Binder Variants at a Strand-and-Loop Site on a DUF2958 Domain Protein

The target is a DUF2958 domain-containing protein from Sphingobium; the sequence may cover only one domain of it. The binder is a 69-residue minibinder.

Target sequence: MDYTEVIRPADLALLEANWTEQLKVKGTNGEMDLTPVVKIFSPIGSATILVTEKDPDSGLSFGIVDLGFGSPEMGYLDLEEVLSVKLPGGLRMEQDLYWKADKTLSQYASEARRLQHLRA

Starting binder sequence: MKFKSNKEALKYAKEKKEEGWILFFEAYFYDEEDNKIKIRILVFFKDGHVLILRRIGINDYEAKIKPIQ

Predicted starting complex, target first:
């Protein structure tokens, strides 16, 4: 898959750099609470996904997902599958091109658990 | 639809993958009492529908299918 069809190349590079740096400290006290790089959303619904890191080899990514049913969760996502989802009317998931994170991922998750909704 | 164990939820997830549902989001937790990793939520997509399988209690799992709109 060509991820640059959806995600700006500079953001994709940062996602991959984040994964690489996190891998060096994963399982240690040095694990990073990264700031989300991209917001991916459904143009015909309330699904919102924030992503912090992406494995350059497998595409496995980490972030927070809110599909609009009151259960926002942090977890792993298959970014290729997310971006390949076909929505009604031939639509697809999109990057919010001008969005900028104002919190770390854990701060977004804490707020989302309190509100039962990911505000981004 | 409801399930009474992590094992039953995993079996259901496996069956849905075999039916062509695409797993695109997964979150787990470590259950220290059982010394096992368990489902918190799995989300699948197929043909404009989303299947949400989540833990709603200690031995209580729920699967719902919704249109992605």
């Amino acid at each position: 898959m060509d991820y640059t069809e959806v995600i700006r190349p500079a953001d994709l590079a940062l996602l991959e750099a984040n994964w690489t740096e996190q891998l060096k400290v994963k399982g240690t006290n040095g694990e990073m609470d990264l700031t989300p790089v991209v917001k991916i959303f459904s143009p015909i619904g309330s699904a919102t996904i924030l992503v912090t890191e992406k494995d350059p080899d497998s595409g496995l990514s980490f972030g927070i997902v809110d599909l609009g049913f009151g259960s926002p969760e942090m977890g792993y996502l298959d970014l290729e599958e997310v971006l390949s989802v076909k929505l009604p009317g031939g639509l697809r998931m999109e990057q919010d091109l001008y969005w900028k994170a104002d919190k770390t991922l854990s701060q977004y998750a804490s707020e989302a658990r309190r509100l039962q909704h990911l505000r981004a | 639809m409801k399930f009474k164990s992590n094992k039953e939820a995993l079996k259901y997830a496996k069956e849905k993958k075999e039916e062509g549902w695409i797993l695109f989001f997964e979150a787990y937790f470590y259950d220290e009492e059982d010394n096992k990793i368990k489902i918190r939520i799995l989300v699948f997509f197929k043909d404009g529908h989303v299947l949400i399988l989540r833990r709603i209690g200690i031995n209580d799992y729920e699967a719902k299918i919704k249109p992605i709109q």

Structures and outcomes here are computed, not measured: a model predicts each complex and judges how well its interface should hold. Whether any of these designs binds in reality is unknown.

The target site centers on a strand running from E73 to D78, with V65 beside it. A short helix contributes E81 and V82, and loops supply S42 to S46, L67 to S71 and V85 to P88. The surface is mostly nonpolar, with acidic E73 at one end of the strand. In the starting design, binder strand 2 lies along the target strand: F24 and E26 pair backbone to backbone with target D78 and Y76, while F25 spreads over V65 and E73 to L77. Binder I22 rests on target E81, R40 and I41 on E73, V43 on L67, F45 on V85, I52 on F69 and I68 on L87.

Each variant below is built on the running best, which at first is the starting design.

1. The first variant carries F24Y, in binder strand 2. F24 pairs through its backbone with target D78 and sets its ring against target V82. The swap is predicted to destabilize the complex, and the running best stays. The model no longer settles on a clear placement for the binder. The likely reason is that tyrosine brings a polar hydroxyl to a nonpolar neighborhood.

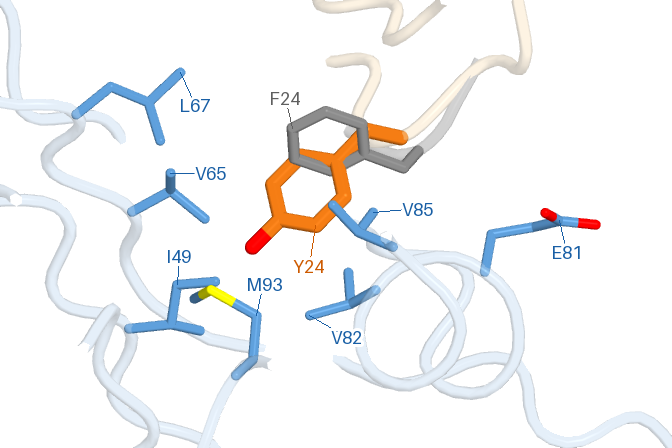
F24Y, laid onto the earlier design's pose, with the old side chain gray, the new one orange and target residues, including V82 and V85, blue. In every panel, a dashed line is a polar contact in that particular model; some don't hold up in repeat predictions, and the text doesn't count them.

2. This variant combines E26L in strand 2 with V50I and I52M in strand 4. Binder E26 pairs by backbone with target Y76, V50 only grazes L67, and I52 lies against F69. By the model, affinity is expected to stay about level, so the swaps are not adopted. L26 keeps the backbone pairing and adds side-chain contact with Y76, I50 meets L67 more fully, and M52 stays on F69. Nonpolar replacements seem to suit these places, though the added contact brings no predicted gain.

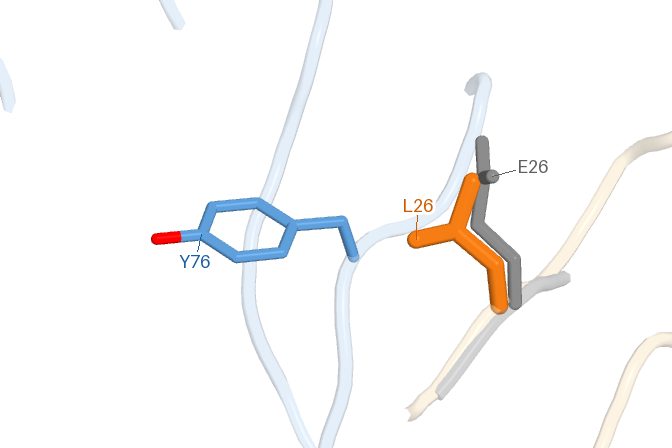
E26L on the binder, beside target Y76.

3. I68L changes a loop residue near the binder's C-terminus, where I68 sits against target L87. The swap is predicted to be tolerated, with no real change, and the running best is kept. L68 now lightly touches target V85 and K86 instead. Leucine and isoleucine are similar in size and greasiness, which probably explains the even result.

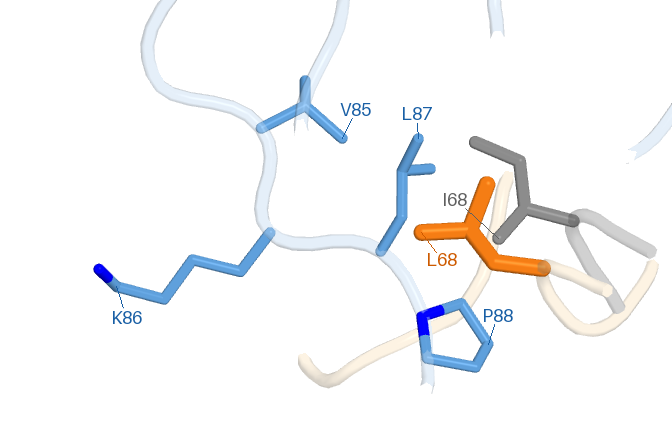
I68L on the binder, near target V85, K86, L87 and P88.

4. F25G strips the side chain from the residue with the broadest reach in the interface: F25 covers target V65, E73, M74, G75, Y76 and L77. The variant is less likely to bind, by the model, and is dropped. No dependable arrangement of the two proteins emerges. Glycine has no side chain to cover this surface, so the loss of nonpolar contact is the probable cause.

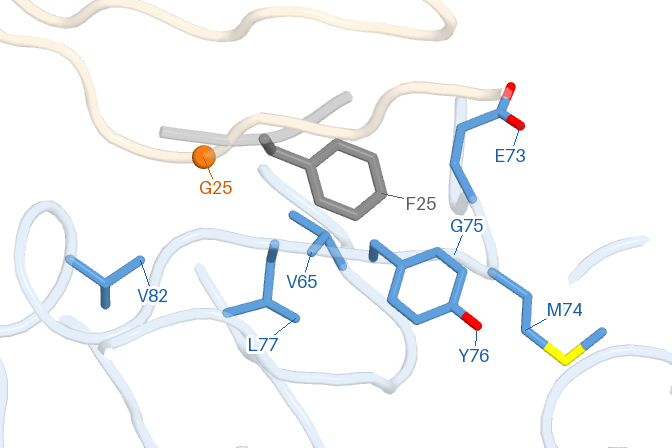
F25G on the binder, facing target V65 and the strand from E73 to L77.

5. Three swaps come together: I22L and F25L in strand 2, and Q69K at the C-terminus. Binder I22 rests on target E81, F25 covers V65 and E73 to L77, and Q69 makes only slight contact with I44, G45 and P88. The calculation disfavors the set, and the running best stands. The predicted pose is again unreliable. The loss cannot be assigned to one swap here, although leucine is smaller than phenylalanine and lacks its ring.

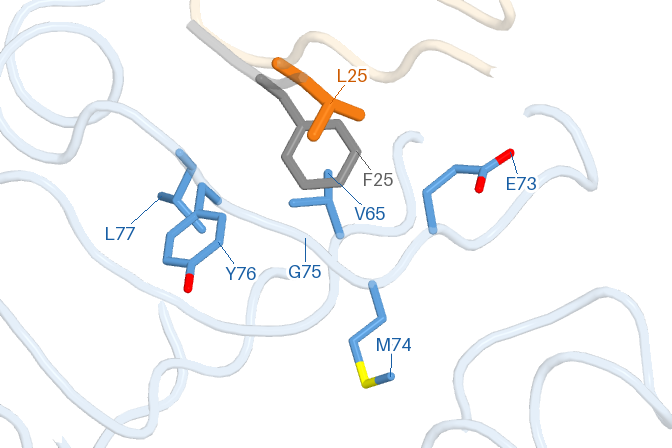
F25L, from the variant that also carries I22L and Q69K, near target V65, M74 and Y76.

6. F25L now appears alone, at the same binder position over target V65 and E73 to L77. It is predicted to be damaging, and the design before it remains the reference. The model cannot place this complex with confidence either. With no other swap present, leucine itself is implicated: it is nonpolar, but probably too small to replace the aromatic ring.

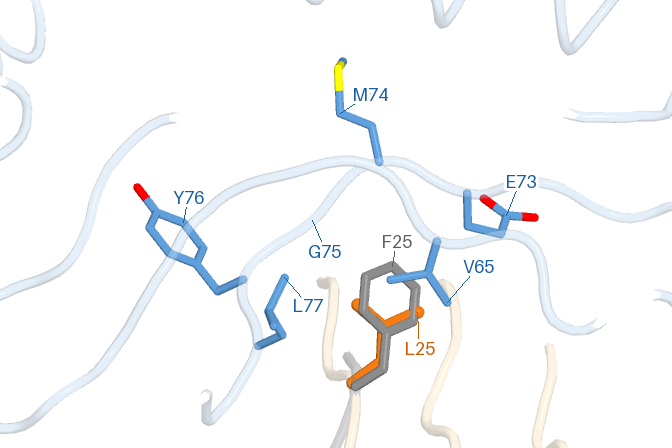
F25L as a single swap, near target V65, E73 and L77.

7. I22K, F25I and A27L all fall in binder strand 2. I22 touches target E81, F25 covers V65 and E73 to L77, and A27 lightly brushes M74 and G75. Together they are expected to reduce affinity, and none is carried forward. The interface loses its definition in the prediction. Isoleucine, like leucine, lacks the aromatic ring, but the shares of I22K and A27L remain unknown.

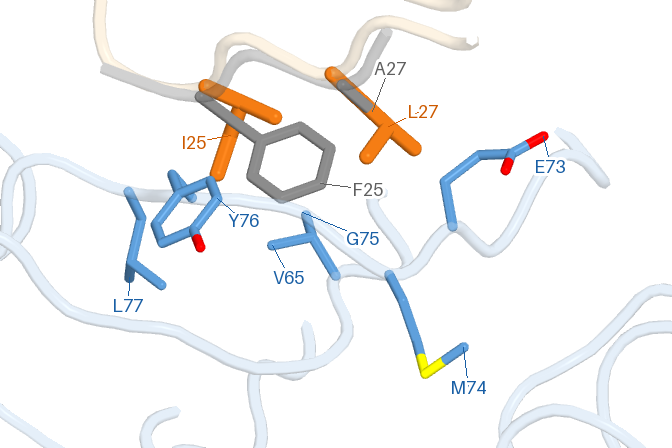
F25I and A27L, laid onto the earlier design's pose, near target E73, M74 and G75.

8. F25K puts a long, charged chain where F25 covers target V65 and E73 to L77. The prediction is a less stable complex, so F25 stays. No trustworthy pose is found. Although target E73 could in principle attract a lysine, most of the surface here is nonpolar, and a positive charge is probably a poor substitute for a ring.

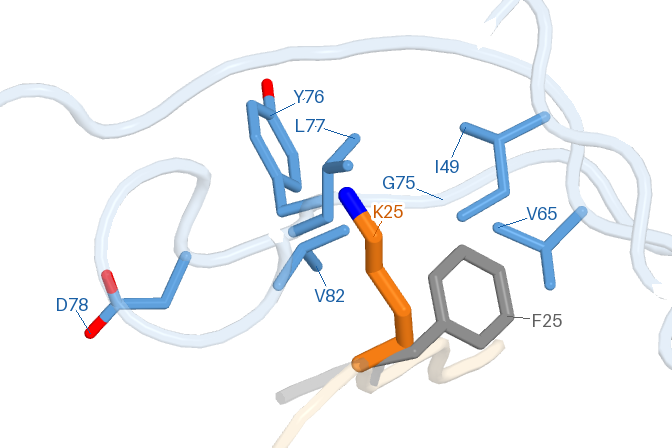
F25K, laid onto the earlier design's pose, near target V65, Y76, L77 and V82.

9. I41Q lies in binder strand 3, where I41 rests on target E73. The swap is predicted to stabilize the complex by a large margin, and it becomes the running best. Q41 stays against E73, and its side chain hydrogen-bonds to the backbone of target S71, which isoleucine cannot do; that is the likely reason. Elsewhere, binder A27 now meets E73, V50 meets L67, and the backbone of Q69 hydrogen-bonds to S42, while F25 gives up L77.

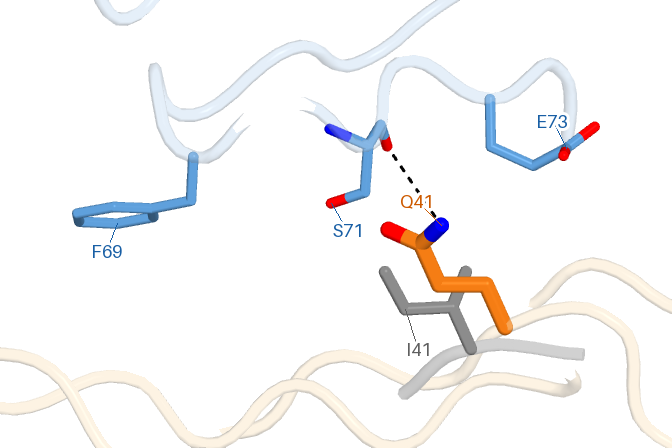
I41Q on the binder, near target F69, S71 and E73.

10. Built on that design, A27S changes a small strand 2 residue that sits against target E73. The calculation finds it about equal to the running best, which is retained. The S27 side chain hydrogen-bonds to the backbone of target M74 in place of the E73 contact. One modest contact seems to be traded for another.

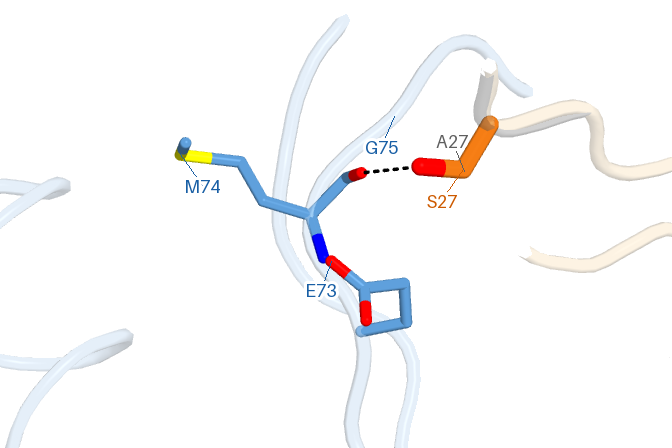
A27S on the binder, near target E73, M74 and G75.

11. I68R returns to the C-terminal loop, where I68 now touches both target V85 and L87. The variant is predicted to be strongly destabilizing and is set aside. R68 keeps contact with V85 but not L87, and binder V50 also loses target L67. A charged side chain is probably a poor match for this nonpolar patch.

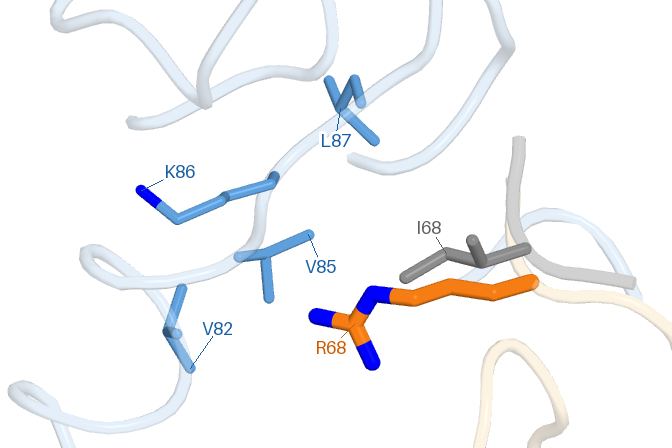
I68R on the binder, near target V82, V85, K86 and L87.

12. A27S returns alongside R55Y in strand 4 and K66Y in strand 5. Binder A27 sits against target E73, R55 has no lasting target contact, and K66 lies on F69. The trio is neither favored nor disfavored, and the running best is unchanged. S27 again bonds to the M74 backbone, and Y66 stays on F69. Binder F24 gains E81 and F25 gains L77, but I68 loses L87 and Q69 its bond to S42, so gains and losses may roughly cancel.

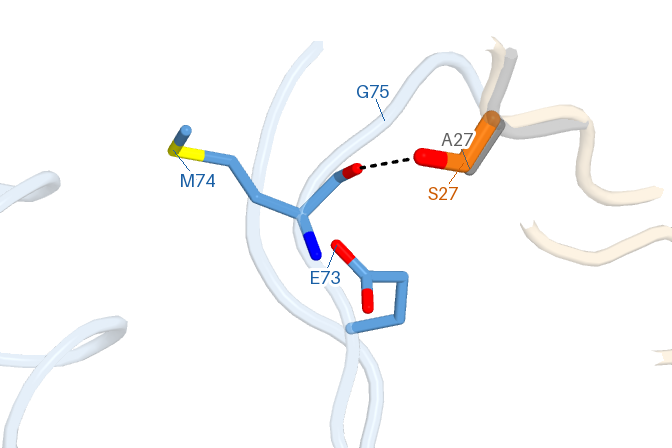
A27S, from the variant that also carries R55Y and K66Y, near target E73 and M74.

13. Q41E, R54D and Q69E together shift the binder toward negative charge. Q41 bonds to the S71 backbone and touches target E73, R54 rests on S71, and the backbone of Q69 bonds to S42 and G45. The model expects a large drop in affinity, and all three are rejected. E41 still bonds to S71 but sits close to E73, while D54 and E69 keep only faint contacts. Repulsion between like charges at E73 is one plausible factor; the three effects cannot be separated.

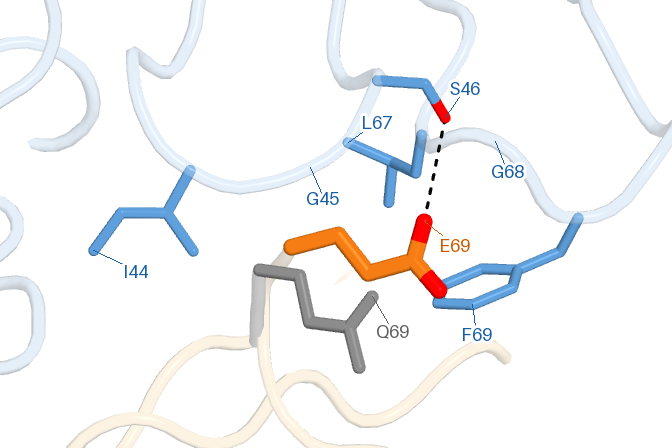
Q69E, from the variant that also carries Q41E and R54D, near target I44, G45 and F69.

14. H49K and R54K in strand 4 join K66Y in strand 5. Binder H49 has no steady target contact, R54 rests on target S71, and K66 lies on F69. The combination is predicted to be advantageous and becomes the running best. K54 adds a hydrogen bond to S71, Y66 stays on F69, F25 regains L77, and Q69 now reaches F69. An aromatic residue facing target F69 is chemically sensible, but no single swap can claim the gain.

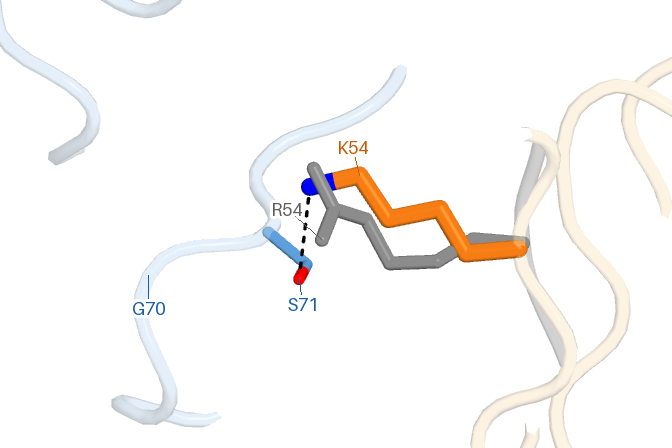
R54K, from the variant that also carries H49K and K66Y, near target G70 and S71.

15. V50A trims a strand 4 side chain that sits against target L67. The predicted stability hardly moves, so V50 is kept. A50 just reaches L67, and binder I68 loses L87, but F24 picks up V65. The lost methyl groups apparently matter little here.

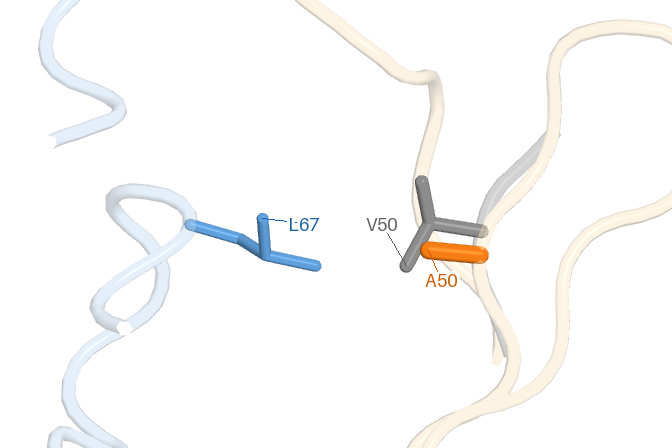
V50A on the binder, near target L67.

16. R55Y is tried alone, at a strand 4 position with no steady contact with the target. It is tolerated in the prediction, without improvement, and the running best holds. Y55 also finds no lasting partner, which fits the flat result, although binder K54 loses its packing on target S71.

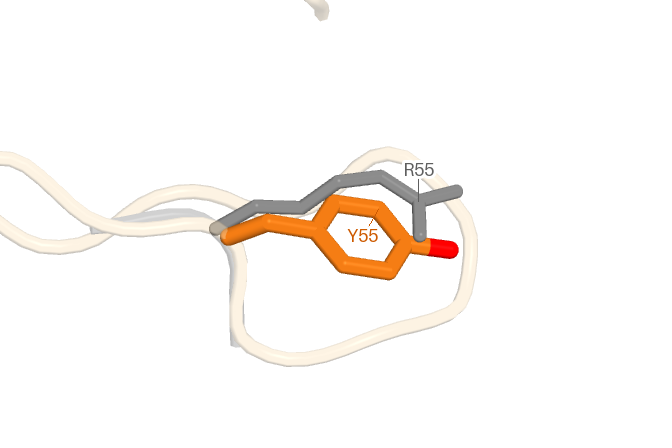
R55Y on the binder, with no target residue close enough to be drawn.

17. A27S, V50A and I68L are combined. Binder A27 touches target E73, V50 touches L67, and I68 touches V85 and L87. The variant is judged about as likely to bind as the running best, which stays in place. S27 bonds to the M74 backbone, while A50 and L68 make lighter contacts. Binder F24 gains V65 and Q69 loses F69. All three are mild changes in size or polarity, and their effects do not appear to add up to harm.

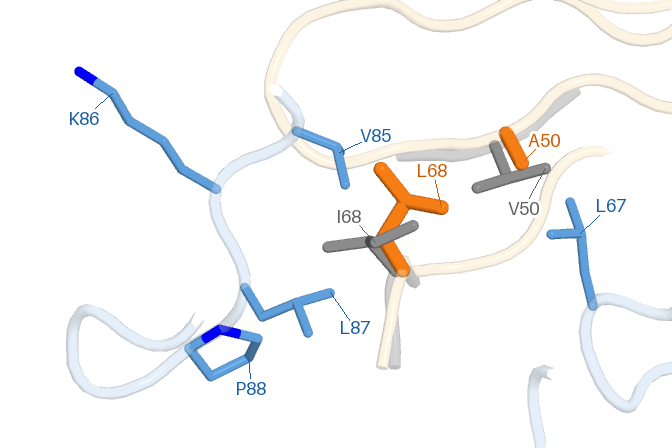
I68L and V50A, from the variant that also carries A27S, near target L67, V85 and L87.

18. F25M, A27N and R40G come together. Binder F25 covers target V65 and E73 to L77, A27 touches E73, and R40 forms a salt bridge with E73. The calculation strongly disfavors this set, and it goes no further. M25 keeps only V65 and E73, N27 hydrogen-bonds to E73, and G40 touches nothing steadily; K54 and I68 also lose contacts. Losing both the ring and the salt bridge probably hurts, in unknown proportion.

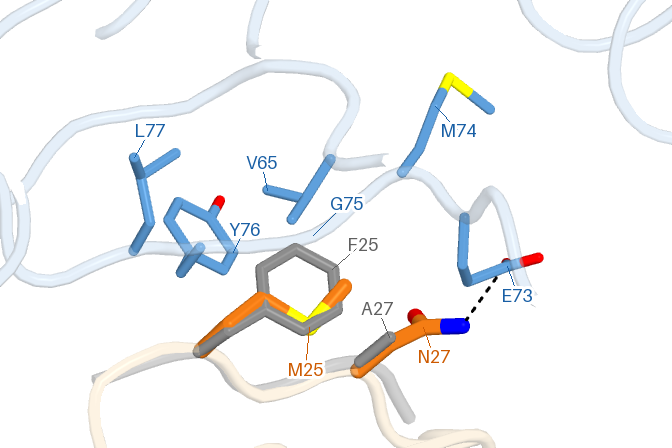
F25M and A27N, from the variant that also carries R40G, near target V65, E73 and Y76.

19. F25Y, A27S and Y66F make small changes to three contact residues: F25 over target V65 and E73 to L77, A27 on E73, and Y66 on F69. Affinity is expected to fall sharply, and the running best survives. The model loses its clear view of the complex. A27S was tolerated earlier, so suspicion falls on the other two, perhaps on the hydroxyl that tyrosine brings to position 25.

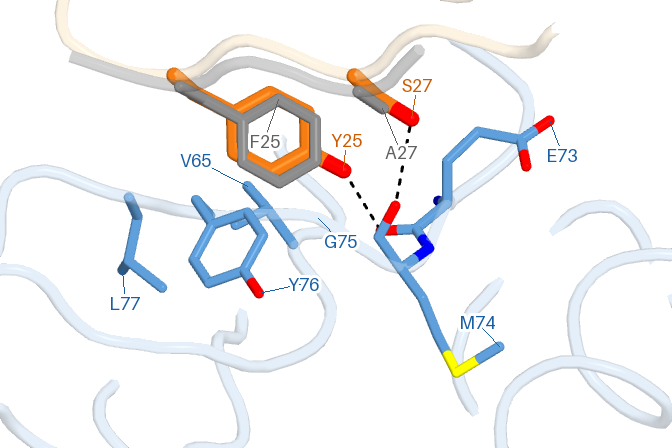
F25Y and A27S, from the variant that also carries Y66F, near target V65, M74 and Y76.

The overall best is the variant of paragraph 14, which carries I41Q, H49K, R54K and K66Y relative to the start. It is predicted to be far more stable in complex than the starting design, with a confidently modelled interface.

Final binder sequence: MKFKSNKEALKYAKEKKEEGWILFFEAYFYDEEDNKIKIRQLVFFKDGKVLILKRIGINDYEAKIYPIQ

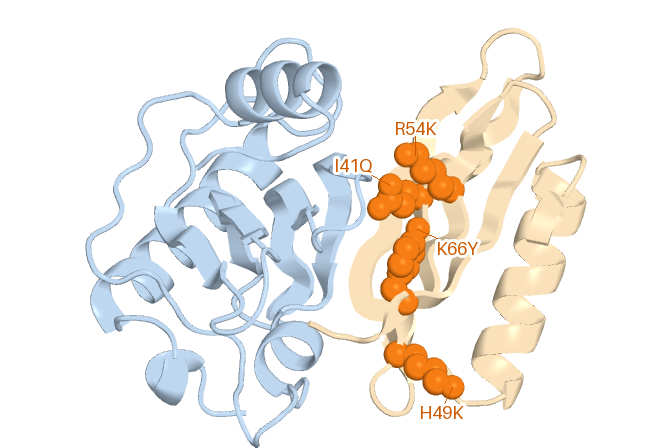
The whole final complex, target pale blue and binder pale orange, with the side chains that differ from the start as orange spheres.

What this target wants from a binder

The predictions favor a strand laid along target E73 to D78, with phenylalanine at binder position 25 as its anchor. Every replacement there fares worse, whether small, aliphatic, charged or hydroxylated, though only glycine, leucine and lysine were tested alone. Position 24 also favors phenylalanine over tyrosine.

Near target E73 and S71, the predictions favor a neutral, hydrogen-bonding side chain at position 41: glutamine gives the largest gain from a single swap. Arginine at 40 suits acidic E73, and adding negative charge nearby looks unwise, though both points rest on combined swaps. Lysine at 54 and tyrosine at 66 belong to the best design, but their separate worth is unproven.

At position 68, facing target V85 and L87, a nonpolar side chain is favored; leucine is tolerated and arginine is not. Position 27 accepts alanine or serine, and position 50 accepts valine or alanine, so neither looks decisive. Position 55, away from the target, offers little to gain.